Substitutions in an antibody Fv modelled against the pyocin activator PrtN

The target, phage-related pyocin activator protein PrtN from Neisseriales (possibly one domain of it): MSRTAFLLMAQYEKPLIPLESAAADFLGISARLAKERAAAGTLPFPTMRLADSQKAPRLVHVDDLAKWIDETREDARKQWERSQV

The starting Fv: VH: QVQLQQSGPGLVKPSQTLSLTCTVAGGSIRSRRTLWSWIRQPAGKGLEWIGRIGYNGSTNYNPSLKSRVTISVDTSKNQFSLRLSSVTAEDTAVYYCARDRYFGIPAYYGMDVWGKGTTVTVSS VL: AIRMTQSPSSLSASVGDRVTITCQASQDIEKDLNWYQQKPGKAPKLLIYVASRLETGVPSRFSGSGFGTDFTFTISSLQPEDIATYYCQQSFGIYLTFGQGTKLEIK

The two are predicted to dock like this:
């Protein structure tokens, strides 16, 4: 478990985050678009359902979200470092 | 900067399989921020999206073509490839590969890097 | 699949003219729309993403707007080098689709 995953659990109080919440908080896109991208497999992190039903909510595990956040943070830091004189 | 280098034969016989390869230079094919697409354009006509492949190997194909299309990745060669089976004269076109790049927050995509195109003629 | 319809299919305009091209989606795509320029014999070039944002290096005379189903692409003052075919493209759906293209010529 990464430090980021631990902090995400502290914020959300659960290890599985509704896709709609993750999309709003971290992707800046609508729930409707997030669902289309989940169906296409084109989100930057995997999603899952806990039940075998189209009515079951799509969820994101904090470890998967944290991995994407940490990778994005590292890329941003490298870009910021290149711009320093 | 990322560049896409296309390779593959320009002439294919009917009923055979068209096989094209796109090599990514100056970047990694495994990026979670990128999808890799194939697009084609018959002479004098519009653009037709063929399909794409993502970092996790997930594919989406144009429904009109999906029974004949396979897109794959070779991460060791930093390449992605198109196979189109059972070709006919209707498959004669210029074929492009493209990077569909994630532009950040909000998380939207756009094809910001294109290969130069490969003219493919299907002729007996 | 989401159908994209461009208008007009072709147009001629003079240098300095304001040029407007429209794109209509068959269903609500929010702002997930891109515009491409394709010069004869060349690969398409991304000009605008997210309906209205200019790609790096694209001249400010190019602009885009719209949300939902109706989108507009504008060249504020046409230049000779803007001779091309212009395509809209949606990324909202699982399957990406392009408009049929608008061929732009100089009078």
């Amino acid at each position: 478990m990464s430090r980021t995953a631990f902090l995400l659990m502290a914020q959300y109080e659960k290890p599985l985050i509704p896709l709609e919440s993750a999309a709003a908080d971290f992707l800046g896109i609508s729930a409707r678009l997030a669902k289309e991208r989940a169906a296409a497999g084109t989100l930057p992190f995997p999603t899952m359902r806990l039940a075998d039903s189209q009515k079951a909510p799509r969820l994101v595990h904090v470890d998967d979200l944290a991995k994407w956040i940490d990778e994005t943070r590292e890329d941003a830091r490298k870009q910021w470092e290149r711009s320093q004189v | 900067q990322v560049q896409l280098q296309q390779s593959g034969p320009g002439l294919v016989k009917p009923s055979q399989t068209l096989s094209l390869t796109c090599t990514v230079a100056g970047g990694s094919i495994r990026s979670r921020r990128t999808l890799w697409s194939w697009i084609r354009q018959p002479a004098g006509k519009g653009l037709e999206w063929i399909g794409r492949i993502g970092y996790n190997g997930s594919t989406n194909y144009n429904p009109s073509l999906k029974s004949r299309v396979t897109i794959s990745v070779d991460t060791s060669k930093n390449q992605f490839s198109l196979r189109l089976s059972s070709v006919t004269a209707e498959d004669t076109a210029v074929y492009y590969c493209a990077r569909d790049r994630y532009f950040g927050i909000p998380a939207y995509y756009g094809m910001d890097v294109w290969g130069k195109g490969t003219t493919v003629t299907v002729s007996s | 699949a989401i159908r994209m319809t461009q208008s007009p299919s072709s147009l001629s305009a003079s240098v300095g003219d304001r040029v407007t091209i429209t794109c209509q989606a068959s269903q609500d795509i929010e702002k997930d729309l891109n515009w491409y320029q394709q010069k004869p014999g060349k690969a398409p070039k991304l000009l605008i993403y997210v309906a209205s944002r200019l790609e790096t290096g694209v001249p400010s005379r190019f602009s885009g707007s719209g949300f939902g189903t109706d989108f507009t692409f504008t060249i504020s003052s046409l230049q000779p080098e803007d001779i091309a075919t212009y395509y809209c493209q949606q990324s909202f759906g699982i399957y990406l689709t392009f408009g049929q293209g608008t061929k732009l010529e100089i009078k």

Numbering runs sequentially along each chain, without an antibody numbering scheme. Antibody residues are marked heavy or light, and their contact partners all belong to the target. Every structure and change in binding here is predicted by computation, and none is measured at the bench.

The site spans target residues Phe26 to Phe45, where a helix carrying Arg32, Leu33, Glu36, Arg37, Ala39 and Ala40 lies between two loops, and extends to a later helix around Trp68 and Glu71. The light chain faces Ser30 and the first of these helices, heavy CDR-H3 lies against Leu27 and Arg37, and CDR-H1 and CDR-H2 cover the side from Ala40 onward. The starting Fv is the first working design.

The first mutant is light Glu30Gln, at a CDR-L1 glutamate that hydrogen bonds to Ser30 and forms a salt bridge with Arg32. Predicted binding is greatly reduced, and the complex cannot be modelled with confidence. Glutamine keeps the length and can still hydrogen bond, so the missing negative charge beside target Arg32 is the likely cause.

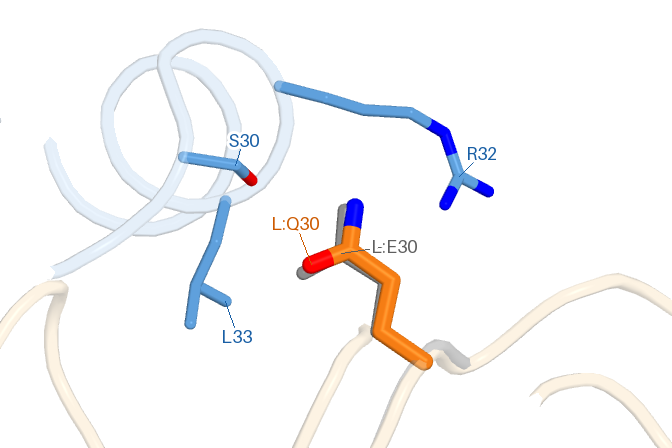
Light Glu30Gln with target Ser30, Arg32 and Leu33; in close-ups the old side chain is gray, the new one orange and the target blue. The close-ups each come from a single predicted structure, whose polar contacts are dashed; the text counts only contacts that most of the models share.

Light Phe92Tyr adds a hydroxyl to a CDR-L3 ring that rests on Arg32, Leu33 and Glu36. The mutant scores far below the working design and has no reliable placement on the target. The ring may fit too closely to leave room for a polar group that needs a partner or water.

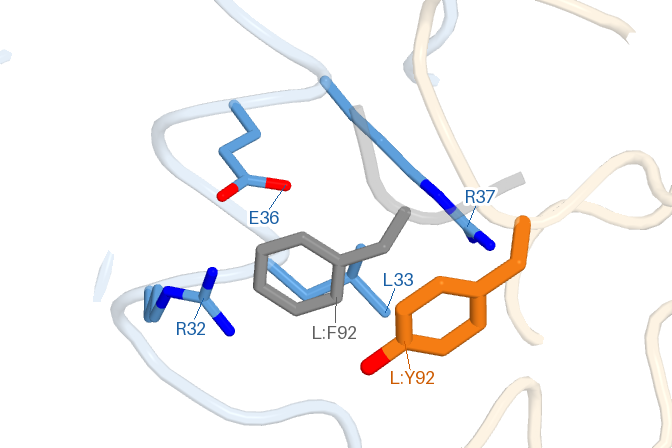
Light Phe92Tyr with target Arg32, Leu33, Glu36 and Arg37.

In CDR-H1, heavy Arg33Asn replaces an arginine that forms a salt bridge with Asp75. Predicted binding is improved, and this becomes the working design. The asparagine only grazes Pro44 and Trp68, while heavy Ser58 gains a hydrogen bond to the Gly41 backbone. A shorter, neutral side chain may let the heavy chain settle better, outweighing the lost ion pair.

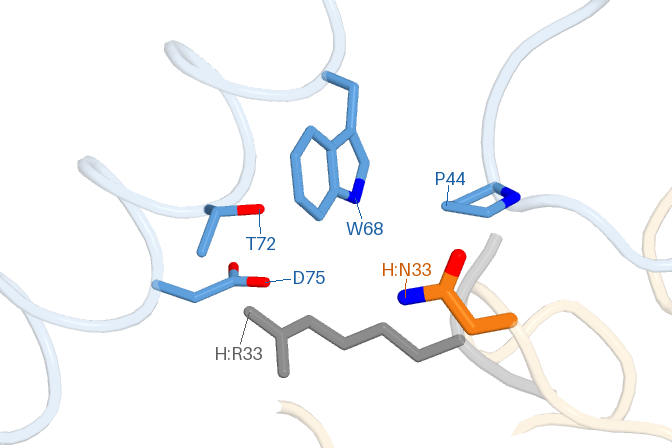
Heavy Arg33Asn with target Pro44, Trp68, Thr72 and Asp75.

Heavy Ser58Ile changes the CDR-H2 serine that now hydrogen bonds to the Gly41 backbone. Predicted binding is essentially unchanged, so serine stays. Isoleucine lies against Gly41 instead, apparently trading a polar contact for a nonpolar one of similar worth.

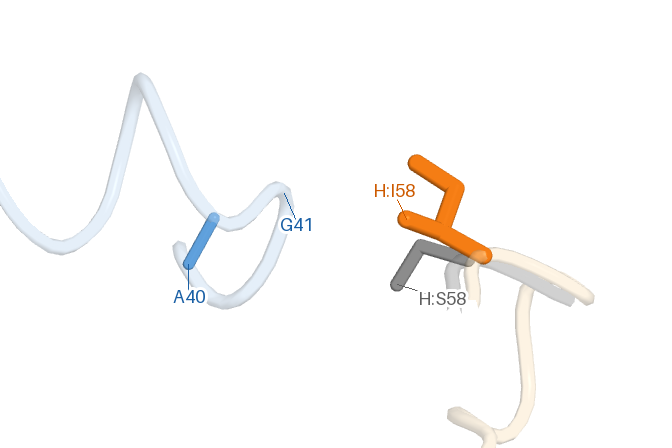
Heavy Ser58Ile with target Ala40 and Gly41.

Heavy Tyr109 in CDR-H3 lies against Arg37 and hydrogen bonds to the Thr42 backbone. With heavy Tyr109Ala, predicted binding is sharply reduced and the docking becomes uncertain. A methyl group can replace neither interaction, though this mutant alone cannot say whether the ring or the hydroxyl matters more.

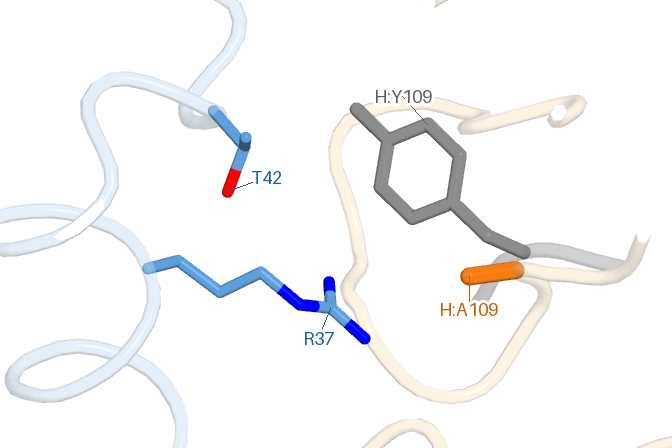
Heavy Tyr109Ala with target Arg37 and Thr42.

Light Glu30Gln is tried again, now alongside heavy Asn33, with the glutamate still contacting Ser30 and Arg32. It underperforms badly in silico and again gives no dependable complex. The heavy-chain change does not seem to relieve the need for this charge.

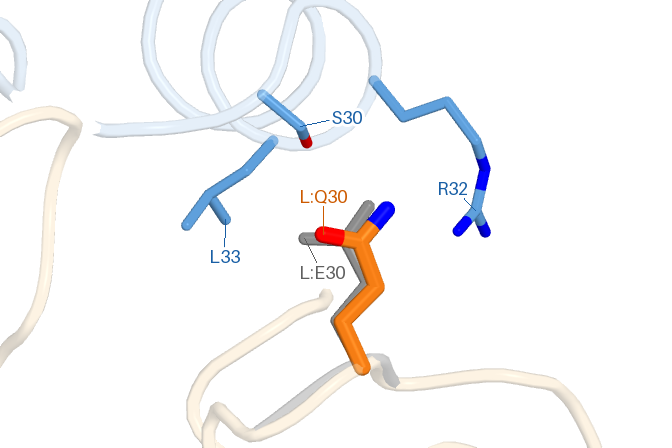
Light Glu30Gln in the heavy Asn33 background, with target Ser30, Arg32 and Leu33.

Heavy Tyr109Phe removes just the hydroxyl from the residue that contacts Arg37 and the Thr42 backbone. The mutant outperforms the working design in silico and replaces it. The ring remains on Arg37 without the Thr42 hydrogen bond, which suggests that the aromatic face is the useful part. Elsewhere, heavy Arg32 gives up a salt bridge with Asp75 to lie against Pro44 and hydrogen bond to its backbone, despite coming near the positive Lys67. Heavy Ser58 loses its bond to Gly41. These shifts may also contribute to the result.

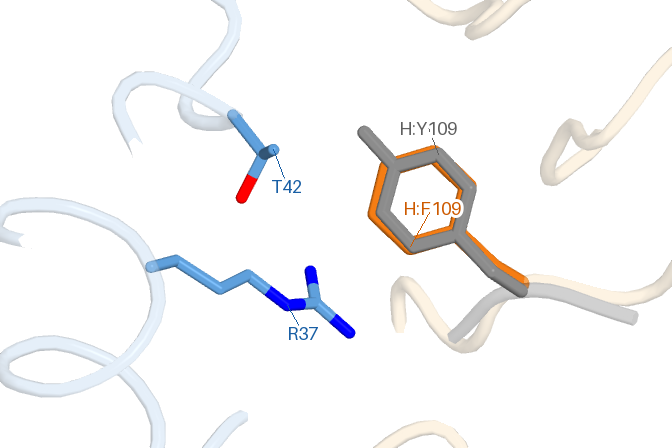
Heavy Tyr109Phe with target Arg37 and Thr42.

Light Ile94Phe enlarges a CDR-L3 side chain that sits on Ala39 and Ala40. Predicted binding is greatly reduced, with no trustworthy model of the complex. Two alanines let the loop come close to the helix, probably too close for a rigid ring.

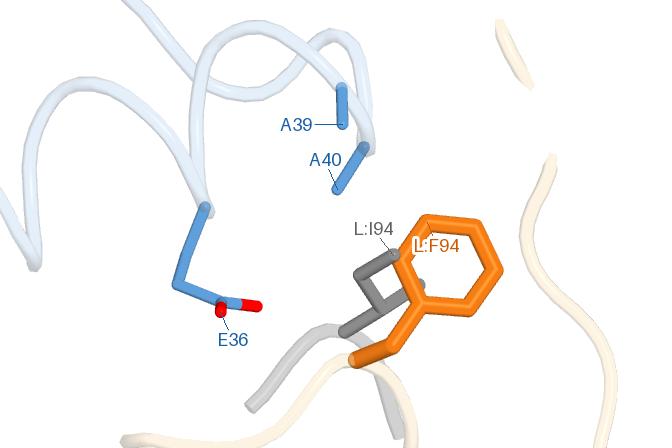
Light Ile94Phe with target Glu36, Ala39 and Ala40.

Heavy Leu35Phe puts a ring in place of the CDR-H1 leucine that rests on Thr42. It scores about level with the working design and is not kept. The new ring also meets Thr42, as does heavy Phe109, and heavy Ser58 regains its Gly41 bond, but heavy Arg32 leaves Pro44 for Asp75. Extra bulk seems to bring no net benefit.

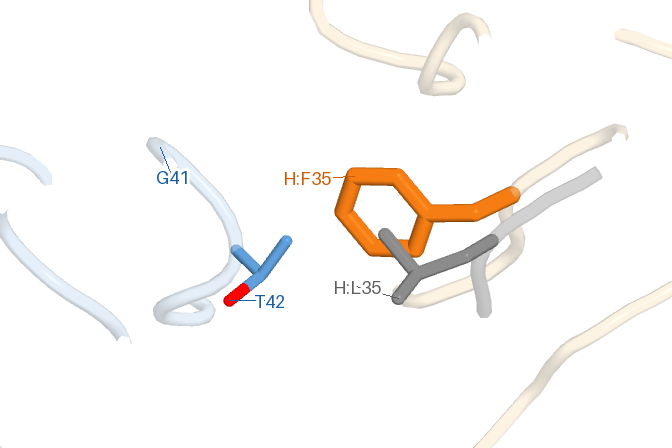
Heavy Leu35Phe with target Gly41 and Thr42.

Heavy Ala107 in CDR-H3 sits against Leu27, and its backbone hydrogen bonds to both the Leu27 backbone and Arg37. Heavy Ala107Gly scores below the working design. Both hydrogen bonds survive, but the packing on Leu27 goes. Heavy Asn33 picks up a bond to Thr72, and heavy Ser58 loses contact with Gly41. The methyl group probably supplies a useful nonpolar contact, and glycine may also loosen the loop.

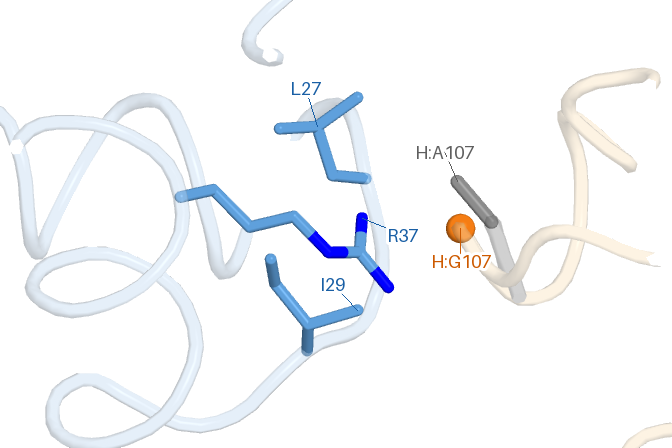
Heavy Ala107Gly with target Leu27, Ile29 and Arg37.

Heavy Asn33Tyr replaces the asparagine, which in the current model hydrogen bonds to Trp68. Predicted binding is reduced. The tyrosine lies on Pro44 and Trp68 and hydrogen bonds to Glu71, while heavy Arg32 moves from Pro44 to Asp75 and heavy Ser58 bonds to Gly41. The ring may be competing with its neighbour for space. Like the original arginine, it suggests that a large side chain suits this position less well, even when it makes contacts of its own.

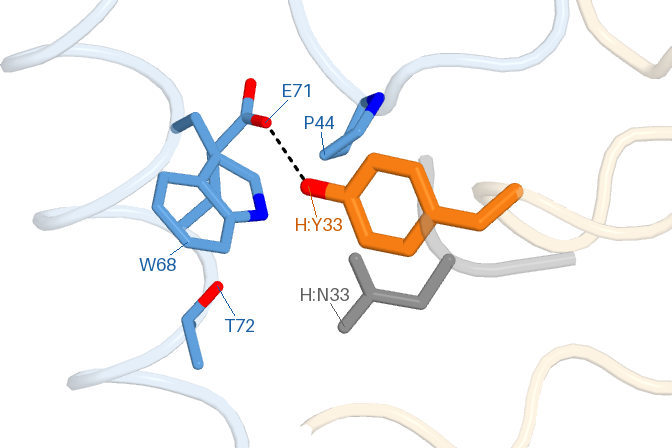
Heavy Asn33Tyr with target Pro44, Trp68, Glu71 and Thr72.

Heavy Phe109Leu exchanges the ring on Arg37 for a branched aliphatic group. The mutant falls far below the working design in silico. Leucine hardly reaches Arg37, and heavy Arg32 again swaps Pro44 for Asp75. New hydrogen bonds from heavy Ser58 and heavy Tyr102 to the backbones of Gly41 and Thr42, respectively, do not compensate. Taken with alanine, tyrosine and phenylalanine, this points to a need for a flat aromatic surface against the arginine, beyond hydrophobicity alone.

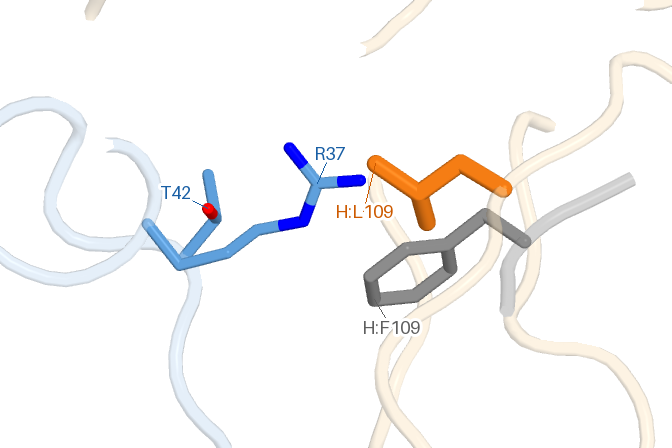
Heavy Phe109Leu with target Arg37 and Thr42.

In CDR-H2, heavy Asn60Phe alters a residue that touches Ala40 and hydrogen bonds to its backbone. This mutant underperforms in silico. The ring still touches Ala40 but cannot make the bond, and heavy Ser58 loses both its own bond to Ala40 and its contact with Gly41. The exposed backbone at the end of this helix seems better served by a compact polar partner.

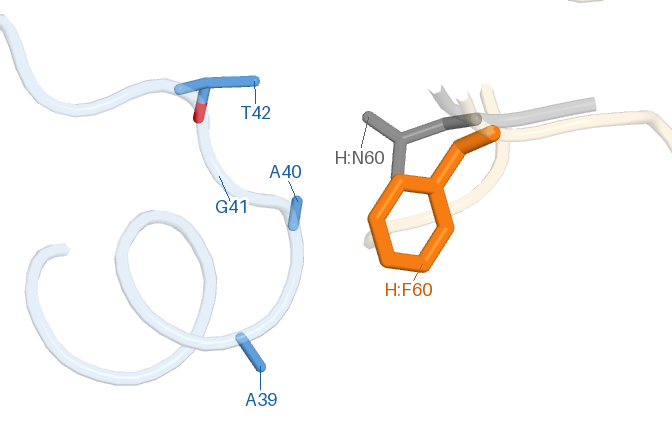
Heavy Asn60Phe with target Ala39, Ala40, Gly41 and Thr42.

Heavy Leu35Ile moves the branch point of the side chain on Thr42. Predicted binding is about the same, and the working design stands. Isoleucine keeps the Thr42 contact, while light Asp28 no longer packs against Arg32. The exact nonpolar shape at heavy position 35 appears to matter little.

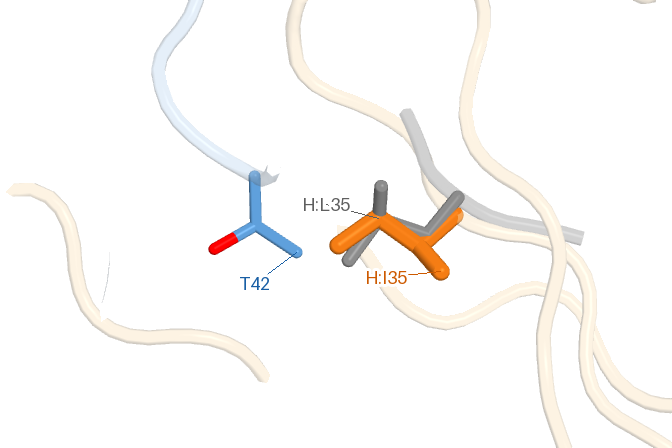
Heavy Leu35Ile with target Thr42.

Heavy Tyr108Arg introduces a positive charge where a CDR-H3 ring lies on Ile29 and Leu33. Predicted binding is strongly reduced. Arginine touches Leu33 but not Ile29, and heavy Ile105 loses contact with Leu27. A flexible cation is probably a poor cover for this hydrophobic patch, especially with target Arg37 nearby.

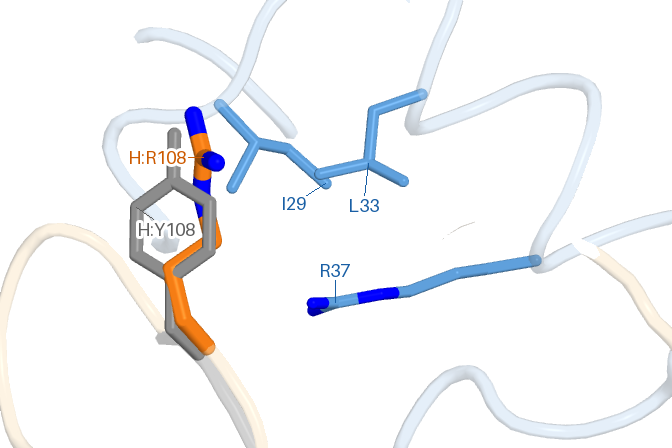
Heavy Tyr108Arg with target Ile29, Leu33 and Arg37.

Heavy Leu35Asn makes the residue resting on Thr42 smaller and polar. It scores above the working design and is carried forward. The asparagine makes only slight contact with Thr42, and no new interaction explains the gain. Since leucine, isoleucine and phenylalanine perform alike, nonpolar packing here may be worth little, and an amide may sit more comfortably beside this polar loop.

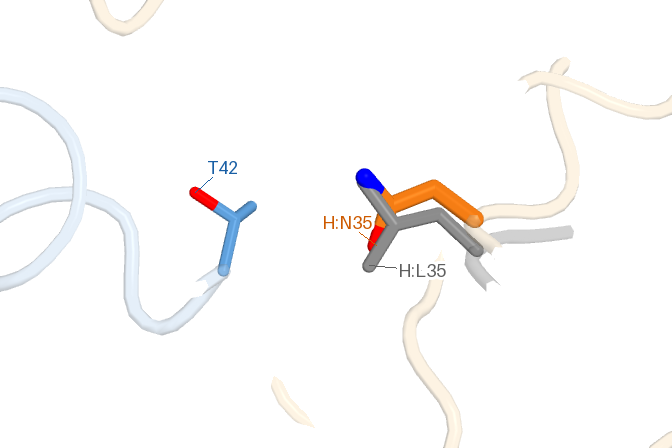
Heavy Leu35Asn with target Thr42.

Light Ser91Asp adds a negative charge at a CDR-L3 position that only brushes Leu33. The mutant scores far below the working design. The aspartate forms salt bridges and backbone hydrogen bonds with Lys78 and Arg82, while heavy Ser58 loses its packing on Gly41 and light Asp28 its packing on Arg32. Those new partners lie outside the original site, so the charge may be encouraging a different, less favorable arrangement.

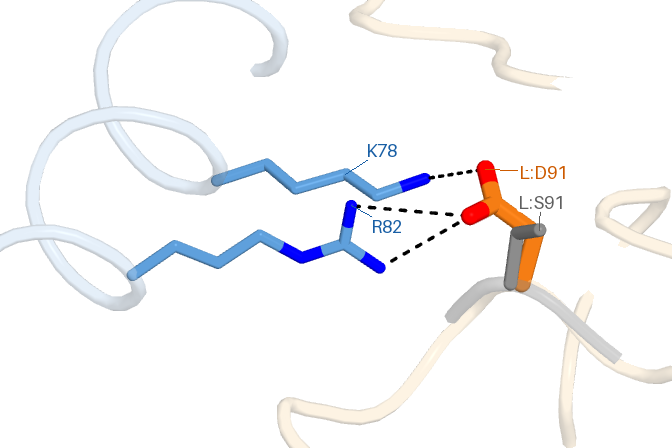
Light Ser91Asp with target Lys78 and Arg82.

Light Asp32Glu lengthens a CDR-L1 residue that forms a salt bridge with Arg37 in the starting Fv but now only skims Arg37 and Leu33. Predicted binding is reduced. Glutamate reaches Arg37 to form a salt bridge and lies against Leu33, while heavy Arg32 loses contact with Trp68. The new contacts do not explain the decline, though the longer side chain might crowd its neighbours.

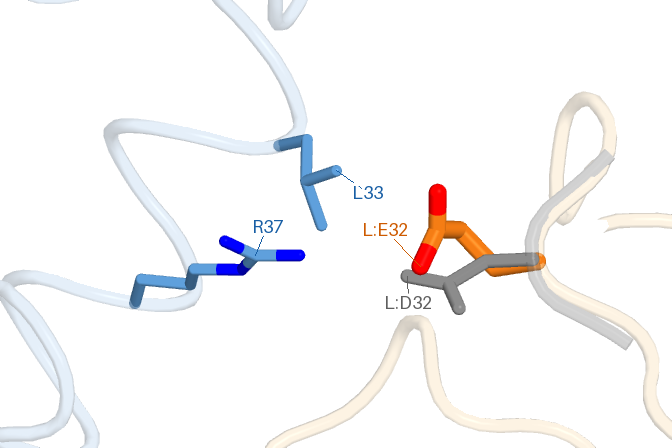
Light Asp32Glu with target Leu33 and Arg37.

The best design overall is heavy Arg33Asn + Leu35Asn + Tyr109Phe, with the light chain unchanged. It scores far above the starting Fv in silico, and its interface is modelled with confidence.

Its sequence: VH: QVQLQQSGPGLVKPSQTLSLTCTVAGGSIRSRNTNWSWIRQPAGKGLEWIGRIGYNGSTNYNPSLKSRVTISVDTSKNQFSLRLSSVTAEDTAVYYCARDRYFGIPAYFGMDVWGKGTTVTVSS VL: AIRMTQSPSSLSASVGDRVTITCQASQDIEKDLNWYQQKPGKAPKLLIYVASRLETGVPSRFSGSGFGTDFTFTISSLQPEDIATYYCQQSFGIYLTFGQGTKLEIK

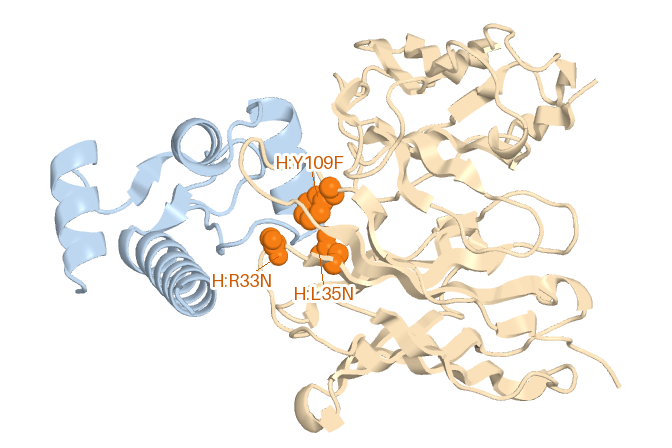
The whole final complex, with the target pale blue, the Fv pale orange and side chains that differ from the start as orange spheres.

On this target, the predictions favor meeting the two helix arginines in different ways. Target Arg32 pairs with light Asp28 and light Glu30, and the latter needs its charge. Target Arg37 is best covered by an aromatic ring at heavy 109, with phenylalanine ahead of tyrosine and both far ahead of leucine or alanine. The nonpolar surface of Leu27, Leu33, Ala39 and Ala40 favors closely fitted partners: alanine at heavy 107, tyrosine at heavy 108, phenylalanine at light 92 and isoleucine at light 94.

From Ala40 to Pro44, the modelled interface relies on hydrogen bonds to the target backbone, from heavy Arg32, Tyr55, Asn56, Ser58 and Asn60, although position 58 tolerates isoleucine. Heavy Arg32 also pairs with Glu71. Beside these, small polar asparagines are preferred at heavy 33 and 35.

The predictions argue against larger side chains at heavy 33 and 60 or light 32, 92 and 94, against glycine at heavy 107, and against new charges near Leu33 at heavy 108 or light 91. An added salt bridge is no guarantee of better predicted binding, and each substitution that improves it here makes a side chain smaller.